The starting design is an 82-residue minibinder set against the Tol-pal system-associated acyl-CoA thioesterase from Xanthomonadaceae. Its third strand runs along the edge of a target strand, while its first helix lies across the adjoining surface. The structures and binding outcomes described here all come from computational prediction, and none has been measured.

Target sequence: MSIAPVFSIPTRVYWEDTDAGGVVYHAQYVAFLERARTEWLRAQGHGQELLRQNHDLVFAVRAMQLDFLRPARLDDLLDIGVRVIRCKRASVTFAQTIARGGETLLGAEVRVAALKASTFTPVALPDALYQEFKALEPSPTE

Starting binder sequence: GKKLSNENVDIEVEVDKEKKVAEITMNQKKPGKLPKEIILRAYSLFYEMGFKVAEEAKKKSEEEAEQILYEFVKNQVMPVLQ

A model of the two together, with the target as the first chain:
Amino acid sequence: MSIAPVFSIPTRVYWEDTDAGGVVYHAQYVAFLERARTEWLRAQGHGQELLRQNHDLVFAVRAMQLDFLRPARLDDLLDIGVRVIRCKRASVTFAQTIARGGETLLGAEVRVAALKASTFTPVALPDALYQEFKALEPSPTE
Amino acid sequence: GKKLSNENVDIEVEVDKEKKVAEITMNQKKPGKLPKEIILRAYSLFYEMGFKVAEEAKKKSEEEAEQILYEFVKNQVMPVLQ
């Protein structure tokens, strides 16, 4: 099996992440995915606060497709994967996974809209950022 | 898949027993219109029911499991997203 380059971060499930039944709070999955996208963006050289300050730019999730397989549990060590699968002028779509020991627990496609931070209205990605993210799209089967 | 829609969102639910997955797609018609807290609440509800339906699909037909997910979204999630 060939390995595509995929950004990921490790995330341990702690007591504070779980409900009384020992299962991860459902809101924490949102946080796990968002934190991984944030760290992916940082690894690309971009801090979210600097984008807000210098480019009046924030990102908001517009659409998400979620594939639910198995829940995470206390003390799991999760790998939260992130990669760009499509970049448009005002949005970026990520493929993300949450995995435990190679087993996928949850899959997500997350489409994120670019918005003006000051007005929370749609805006085109700055040209440099657009070209950077566009270059990360996987090649179509050409 | 089964679809739900209102002025703010389009939602589609699907259960695929071959892949052993419950799928939920939500598309906001106007990003930024709904407060972040409302969107997070909707996603939290999806995570709660999605894993439950994936387990239930082992015992039920795809159509039965899909209907359960559809009814949950219709009755519990759509009102939050108005």
């Amino acid at each position: 099996m060939s390995i595509a380059p995929v950004f990921s971060i490790p995330t341990r499930v702690y007591w504070e992440d779980t409900d009384a039944g020992g299962v991860v709070y459902h809101a924490q999955y949102v946080a796990f995915l968002e934190r991984a996208r944030t760290e992916w963006l940082r690894a690309q050289g971009h801090g979210q606060e600097l984008l807000r300050q210098n480019h009046d730019l924030v990102f908001a999730v517009r659409a998400m497709q979620l594939d639910f397989l198995r829940p995470a549990r206390l003390d799991d060590l999760l790998d939260i994967g992130v990669r760009v699968i499509r970049c448009k002028r005002a949005s970026v779509t990520f493929a993300q996974t949450i995995a435990r020991g190679g087993e996928t627990l949850l899959g997500a496609e997350v489409r994120v809209a670019a918005l003006k931070a000051s007005t929370f209205t749609p805006v085109a990605l700055p040209d440099a950022l657009y070209q950077e993210f566009k270059a990360l799209e996987p090649s179509p089967t050409e | 898949g089964k679809k739900l829609s209102n002025e703010n969102v389009d939602i589609e639910v699907e259960v695929d027993k071959e892949k052993k997955v419950a799928e939920i797609t939500m598309n906001q018609k106007k990003p930024g219109k709904l407060p972040k807290e409302i969107i997070l609440r909707a996603y939290s509800l999806f995570y709660e029911m999605g894993f439950k339906v994936a387990e239930e699909a082992k015992k039920k037909s795809e159509e039965e499991a899909e209907q359960i997910l559809y009814e949950f979204v219709k009755n519990q999630v759509m009102p939050v997203l108005q």

Along the paired strands, binder residues Ala22, Ile24, Met26 and Gln28 make backbone hydrogen bonds with the target's Phe68, Leu66, Met64 and Arg62, respectively. From the binder's helix, Tyr43, Tyr47 and Phe51 face a largely nonpolar surface that includes the target's Tyr29, Val30, Met64 and Phe68. Each mutant is compared with the parent, meaning the best design up to that point.

## Lysine at 23

The first mutant has lysine in place of Glu23, a binder strand residue that rests against the target's Asp67 and shares its negative charge. Predicted affinity rises, and the mutant becomes the parent. Lys23 forms a salt bridge with Asp67 and touches the target's Gln65, which also gains a hydrogen bond from binder Thr25. Turning a repulsion into an attraction is the likely source of the gain.

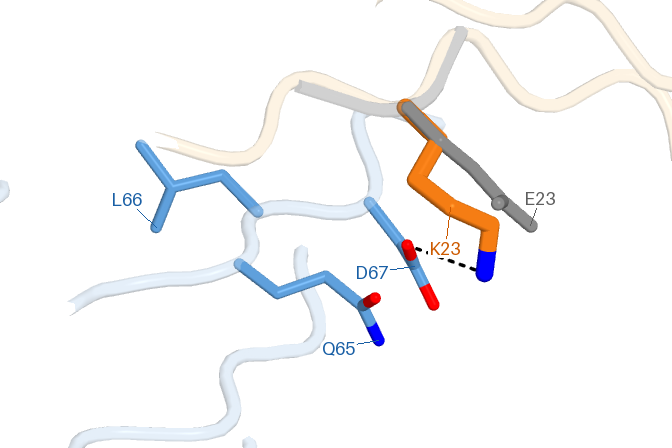
Lysine (orange) in place of binder Glu23 (gray), with the target's Gln65, Leu66 and Asp67 in blue. Dashes in these pictures mark polar contacts in a single prediction; the text follows the consensus of the predictions, so the two can differ.

## Methionine at 24

Methionine goes in place of Ile24, which pairs with the backbone of the target's Leu66 and leans on its Phe68. The mutant ranks worse, so isoleucine stays. The prediction gives no reliable placement from which to read new contacts. Possibly the branched isoleucine supports the strand better than flexible methionine does.

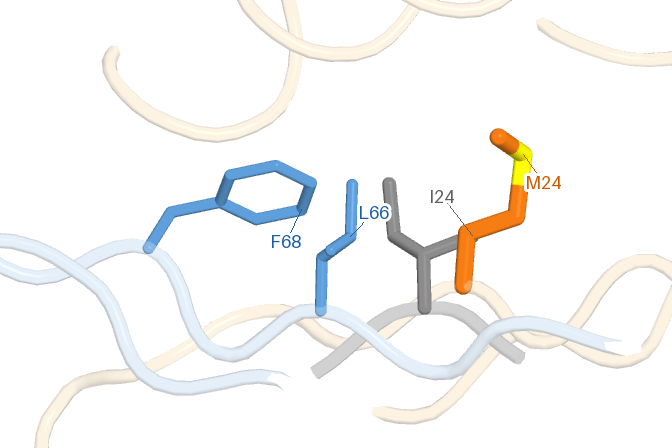
Methionine in place of binder Ile24, beside the target's Leu66 and Phe68.

## Leucine at 51

This swap puts leucine in place of Phe51, a helix residue whose ring lies among the target's Tyr29, Phe68, Leu106 and the loop from Leu69 to Pro71. Predicted affinity falls sharply, and the parent is kept. The mutant's position on the target is uncertain, but a smaller side chain without a flat ring probably fills this site poorly.

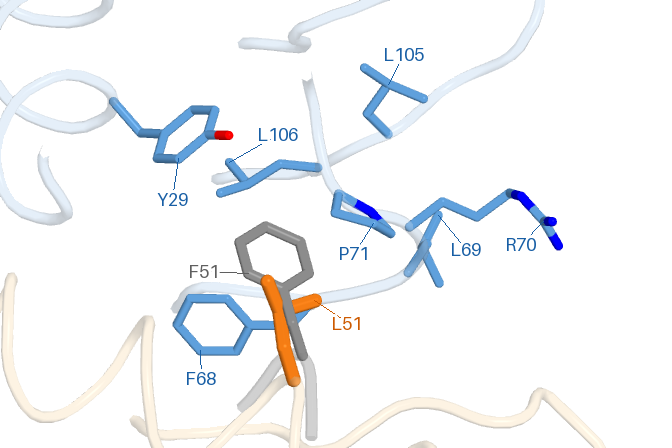
Leucine in place of binder Phe51, with target residues including Tyr29, Phe68, Pro71 and Leu106.

## Phenylalanine at 50

One position earlier in the helix comes phenylalanine in place of Gly50, which only grazes the target's Phe68. The result is a far poorer predicted binder, and glycine remains. No dependable model of the complex emerges. A plausible reading is that the helix passes too close to the target here to admit a ring.

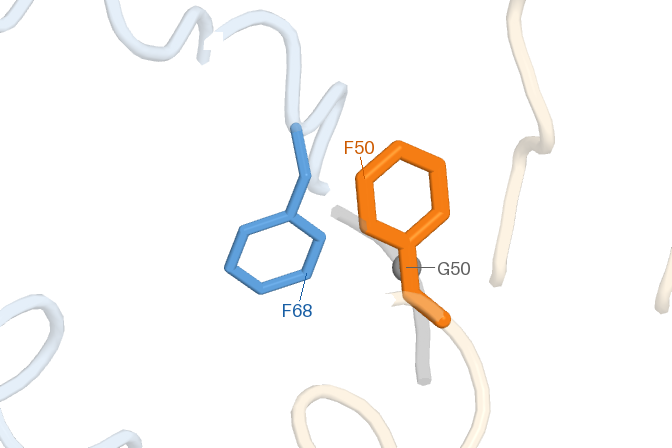
Phenylalanine in place of binder Gly50, next to the target's Phe68.

## Tyrosine at 23

The next mutant carries tyrosine in place of Lys23, which touches the target's Gln65 and forms the salt bridge with Asp67. It comes out behind in the prediction and is set aside. Its contacts cannot be assigned with confidence, though a neutral ring would forfeit lysine's attraction to the aspartate.

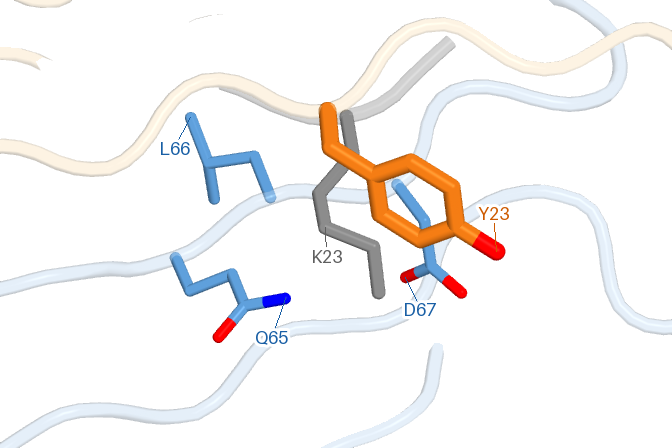
Tyrosine in place of binder Lys23, with the target's Gln65, Leu66 and Asp67.

## Glutamate at 27

Farther along the strand, glutamate goes in place of Asn27, which sits against the target's Ala63. This mutant ranks better and takes over as the parent. Glu27 keeps that contact and adds salt bridges to the target's Arg62 and Arg111. A carboxylate appears to suit this positively charged patch better than a neutral amide.

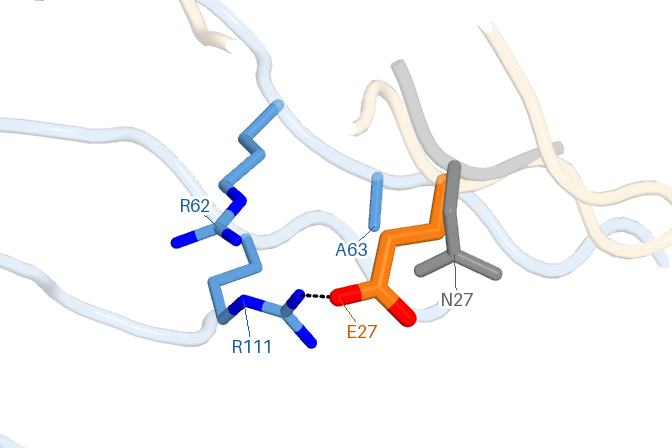
Glutamate in place of binder Asn27, with the target's Arg62, Ala63 and Arg111.

## Methionine at 25

Here methionine stands in place of Thr25, a strand residue that touches the target's Gln65 and hydrogen-bonds to it. Predicted affinity is about the same, and the parent keeps threonine. Met25 still lies against Gln65 but makes no hydrogen bond. That bond may be worth little, as is common where water can satisfy the same groups.

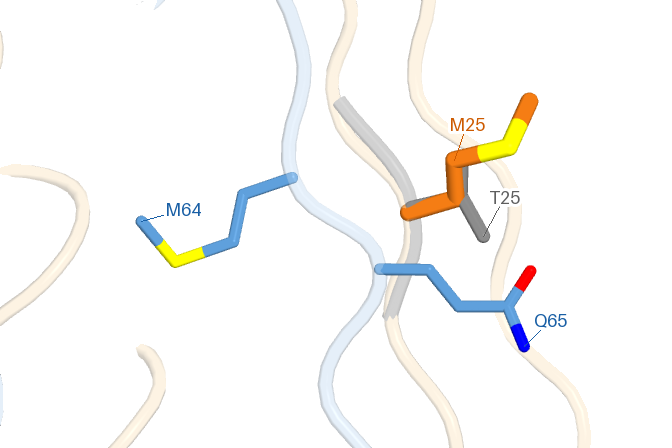
Methionine in place of binder Thr25, beside the target's Met64 and Gln65.

## Glutamate at 43

In the helix, glutamate is put in place of Tyr43, which rests on the target's Met64. Predicted affinity rises steeply, and the swap is carried forward. Glu43 touches the target's Val30 and Met64, and binder residues Met26 and Phe46 now reach Met64 too. Meanwhile, binder Thr25 parts from the target's Gln65, and binder Pro31 from its Ala113.

No salt bridge appears, so the contacts do not show a benefit from the charge itself. Removing a bulky ring may instead let the helix and strand settle around Met64.

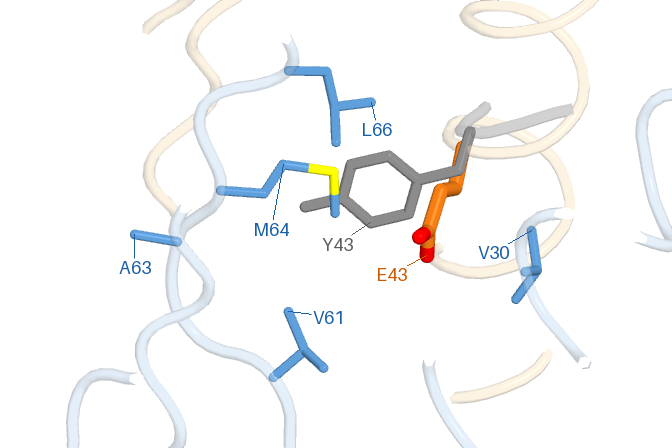
Glutamate in place of binder Tyr43, with target residues including Val30, Val61 and Met64.

## Isoleucine at 20, histidine at 23

Two strand swaps arrive together: isoleucine in place of Lys20 and histidine in place of Lys23. Lys20 skims the target's Phe68 and Leu69, while Lys23 lies against its Gln65 and Asp67, with no salt bridge in this parent's model. The mutant ranks worse, and neither swap is kept.

Ile20 remains peripheral, and His23 hydrogen-bonds to the target's Asp67 and the backbone of its Leu66. Among other shifts, binder Tyr47 loses touch with Leu66. Giving up positive charge near Asp67 may outweigh the new bonds, but the effects of the two swaps cannot be separated.

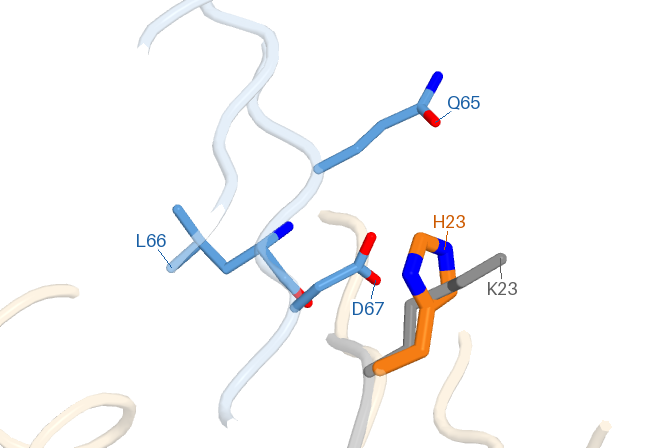
Histidine in place of binder Lys23, with the target's Gln65, Leu66 and Asp67.

## Phenylalanine at 47

Phenylalanine in place of Tyr47 removes a hydroxyl from a helix residue surrounded by the target's His26, Tyr29, Val30, Leu66, Phe68 and Leu106. The mutant comes out ahead in the prediction and becomes the parent. Phe47 has the same neighbours, so the contacts alone do not explain the gain. Burying a hydroxyl costs it its bonds to water, and this mostly nonpolar pocket probably offers little in return.

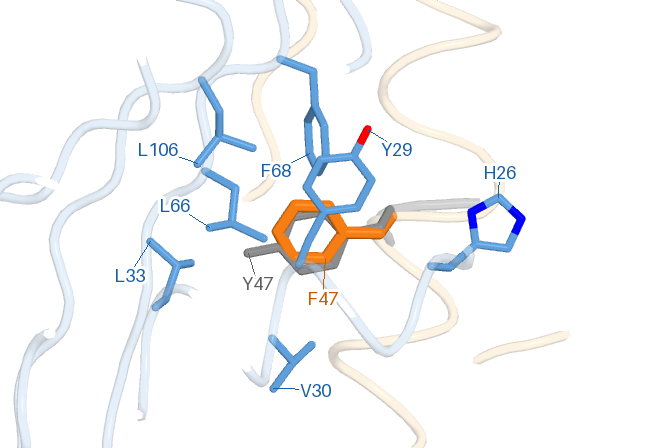
Phenylalanine in place of binder Tyr47, with target residues including His26, Tyr29, Val30, Leu66 and Phe68.

## Glycine at 20, isoleucine at 28

This mutant combines glycine in place of Lys20 with isoleucine in place of Gln28. Lys20 lies at the fringe of the target's Phe68 and Leu69. Gln28 hydrogen-bonds to the backbone of the target's Val61, and both touches Arg62 and bonds to it through the main chain. The combination is a better predicted binder, and both swaps pass into the parent.

Gly20 is still marginal to the interface. Ile28 preserves the Arg62 interactions but loses the bond to Val61. Elsewhere, binder Ile39 meets Val61, binder Ala54 meets the target's Leu69, and binder Ser44 bonds to the backbone of the target's Ala27. Isoleucine's preference for strands or glycine's flexibility could improve the seating, though neither swap can be credited alone.

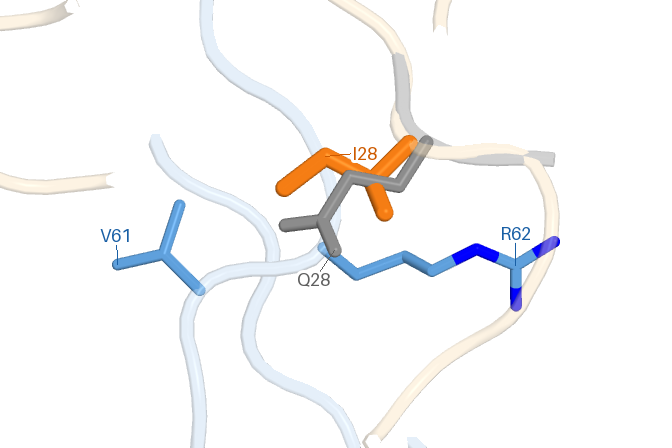
Isoleucine in place of binder Gln28, beside the target's Val61 and Arg62.

## Isoleucine at 21

Isoleucine in place of Val21 adds a carbon to a strand residue touching the target's Asp67 and Leu69. The two designs rank about level, and valine is retained. Ile21 meets the same partners, which suggests that the extra carbon finds little more to cover.

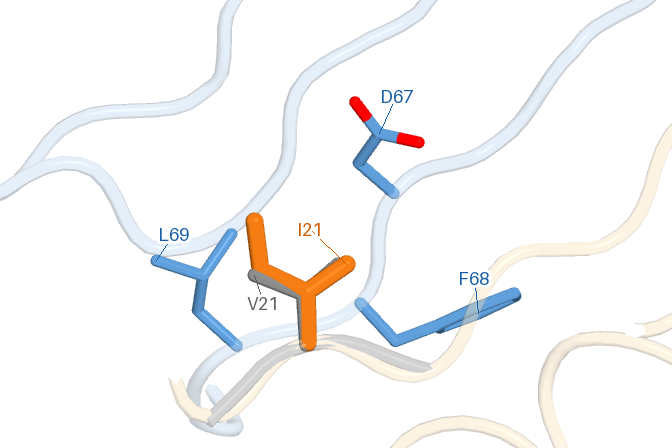
Isoleucine in place of binder Val21, with the target's Asp67, Phe68 and Leu69.

## Serine at 50

Serine is placed in the helix in place of Gly50, which makes only glancing contact with the target's Phe68. Predicted affinity falls a long way, so the parent stands. Ser50 presses on Phe68, while binder Ser44 loses its bond to the target's Ala27 and binder Ala54 leaves the target's Leu69. Taken with the phenylalanine mutant, this suggests that even a small side chain here pushes the helix out of position.

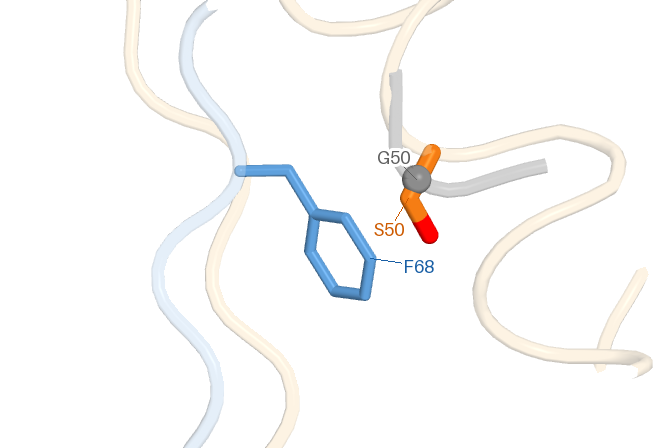
Serine in place of binder Gly50, next to the target's Phe68.

## Methionine at 51

The swap here is methionine in place of Phe51, the ring lodged between the target's Tyr29, Phe68, Leu106 and the Leu69 to Pro71 loop. The mutant ranks far worse and is dropped. Met51 reaches most of those residues but misses Leu69, and the bond from binder Ser44 to the target's Ala27 disappears. Since leucine also fares badly, the site seems to need the breadth and rigidity of a ring as well as nonpolar character.

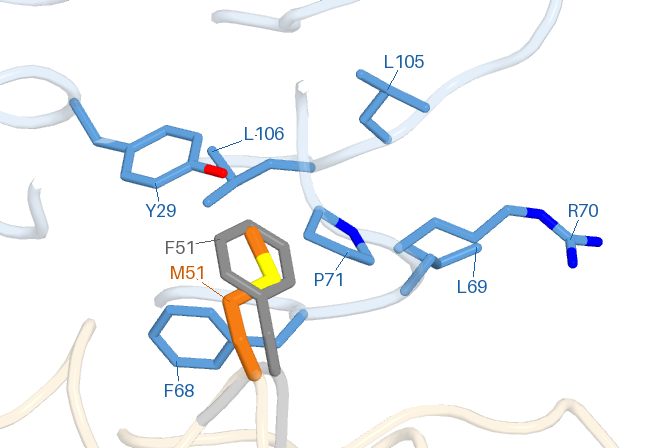
Methionine in place of binder Phe51, with target residues including Tyr29, Phe68, Leu69 and Pro71.

## Tryptophan at 26, serine at 47

Tryptophan in place of Met26 is paired with serine in place of Phe47. Met26 touches the target's Met64 and bonds to its backbone, while Phe47 occupies the pocket bounded by the target's His26, Tyr29, Val30, Leu66, Phe68 and Leu106. The mutant comes out far behind in the prediction, and both swaps are discarded.

Trp26 keeps the Met64 interactions. Ser47 bonds to the backbone of His26 and touches that residue, but reaches none of the others. Binder Ile39, Ser44 and Phe46 also lose interactions. The vacated pocket is the likeliest cause, although the tryptophan may contribute.

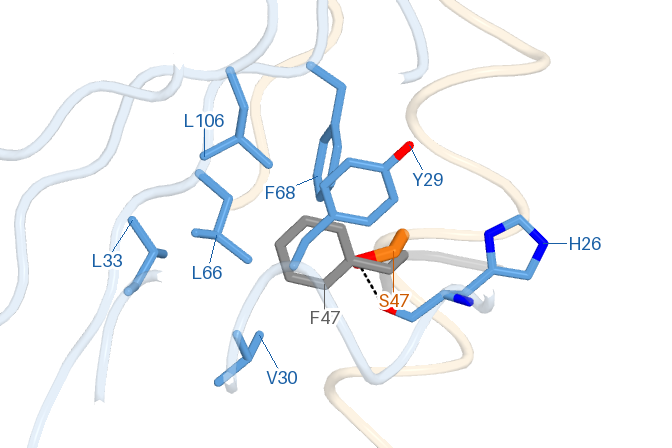
Serine in place of binder Phe47, with target residues including His26, Tyr29, Val30 and Phe68.

## Tyrosine at 43

Tyrosine in place of Glu43 restores the starting residue where the parent touches the target's Val30 and Met64. It makes a much poorer predicted binder, and glutamate stays. Tyr43 holds both contacts and extends to the target's Val61, which binder Ile39 no longer reaches. The ring may gain its own contact at the expense of the surrounding fit.

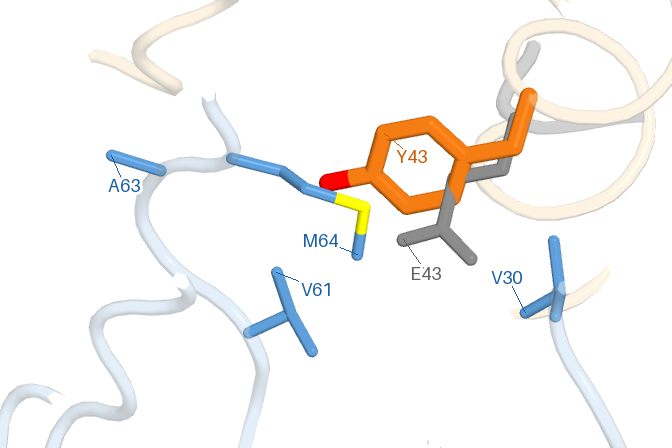
Tyrosine in place of binder Glu43, with the target's Val30, Val61, Ala63 and Met64.

## Tyrosine at 26

This mutant has tyrosine in place of Met26, the strand residue that pairs with and rests on the target's Met64. Predicted affinity falls, leaving the parent unchanged. Tyr26 maintains both interactions, but the binder's helix contacts shift: Ile39 leaves the target's Val61, Glu43 leaves Met64, and Ser44 loses its bond to the target's Ala27. Binder Thr25 and Leu40 pick up contacts with the target's Gln65 and Val30, respectively. The larger ring probably crowds the space where strand and helix converge.

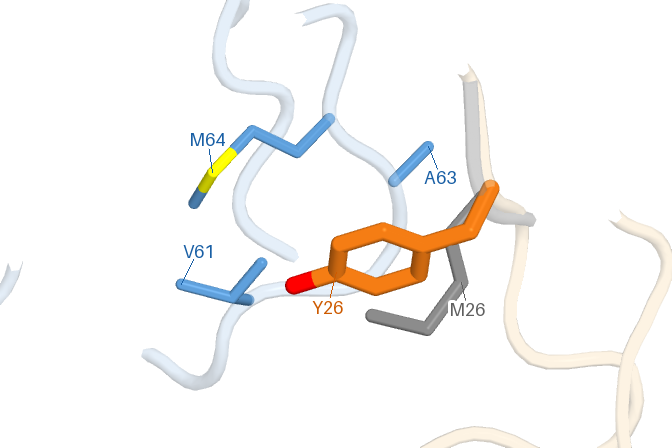
Tyrosine in place of binder Met26, with the target's Val61, Ala63 and Met64.

## Aspartate at 28, alanine at 44

Aspartate goes in place of Ile28, the partner of the target's Arg62, and alanine in place of Ser44, which touches the target's Ala27 and bonds to its backbone. The pair ranks worse and is not adopted.

Asp28 stays paired with Arg62 but loses a further hydrogen bond to it and forms no salt bridge. Ala44, lacking a hydroxyl, only brushes the target's His26, Ala27 and Val30, and binder Phe47 slips away from the target's Leu66. The lost bonds and aspartate's low preference for strands are plausible causes, with each swap's share unknown.

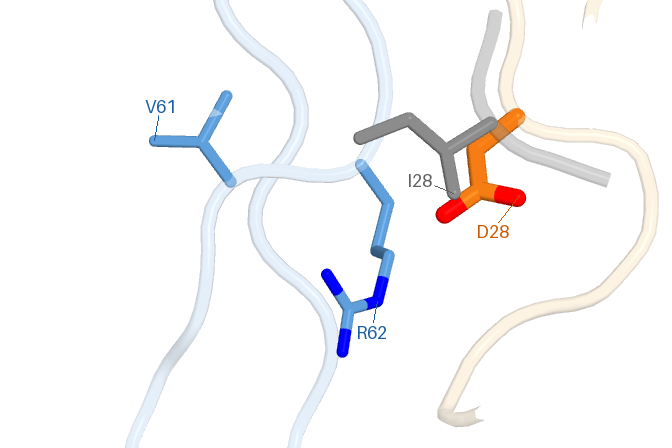
Aspartate in place of binder Ile28, beside the target's Val61 and Arg62.

## Tryptophan at 43

Tryptophan is put in place of Glu43, the helix residue lying against the target's Val30 and Met64. Predicted affinity falls heavily, and the parent is retained. Trp43 keeps these neighbours and reaches the target's Leu33, Leu66 and Val110, while binder Lys23 regains its salt bridge with the target's Asp67. The added contacts do not account for the loss. As with tyrosine, a large ring may keep the rest of the binder from seating well.

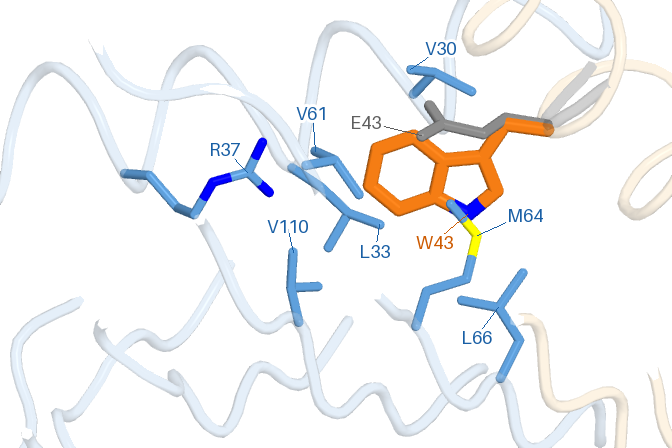
Tryptophan in place of binder Glu43, with target residues including Val30, Leu33, Met64, Leu66 and Val110.

## What the predictions favor

The best design overall is the parent formed by adding Gly20 and Ile28 to the earlier Lys23, Glu27, Glu43 and Phe47. It ranks far better than the start, and its interface is predicted with confidence.

Final binder sequence: GKKLSNENVDIEVEVDKEKGVAKITMEIKKPGKLPKEIILRAESLFFEMGFKVAEEAKKKSEEEAEQILYEFVKNQVMPVLQ

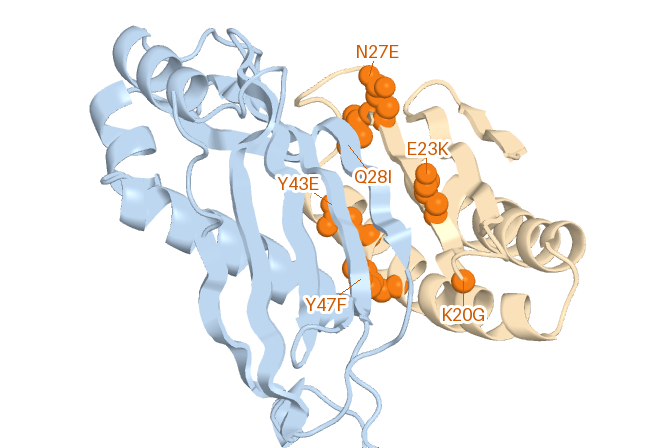
The final complex, with the target in pale blue, the binder in pale orange and side chains that differ from the start as orange spheres.

The predictions favor a binder strand whose backbone, at positions 22, 24, 26 and 28, pairs with the target from Phe68 to Arg62. Isoleucine is preferred to methionine at 24, and methionine to tyrosine at 26. Isoleucine at 28 is supported only together with glycine at 20. Charges along this strand do best when they complement the target, with lysine at 23 near Asp67 and glutamate at 27 near Arg62 and Arg111. Positions 21 and 25 tolerate the swaps tried.

On the binder's helix, the predictions favor phenylalanine at both 47 and 51 to fill the nonpolar surface around the target's Tyr29 and Phe68, glycine at 50 to leave room for Phe68, and glutamate at 43. Serine at 44 supplies a hydrogen bond, though its value is not isolated. They argue against a negative charge at 23, a side chain at 50, a nonaromatic residue at 51 or probably at 47, and a bulky ring at 43, even one that touches more of the target.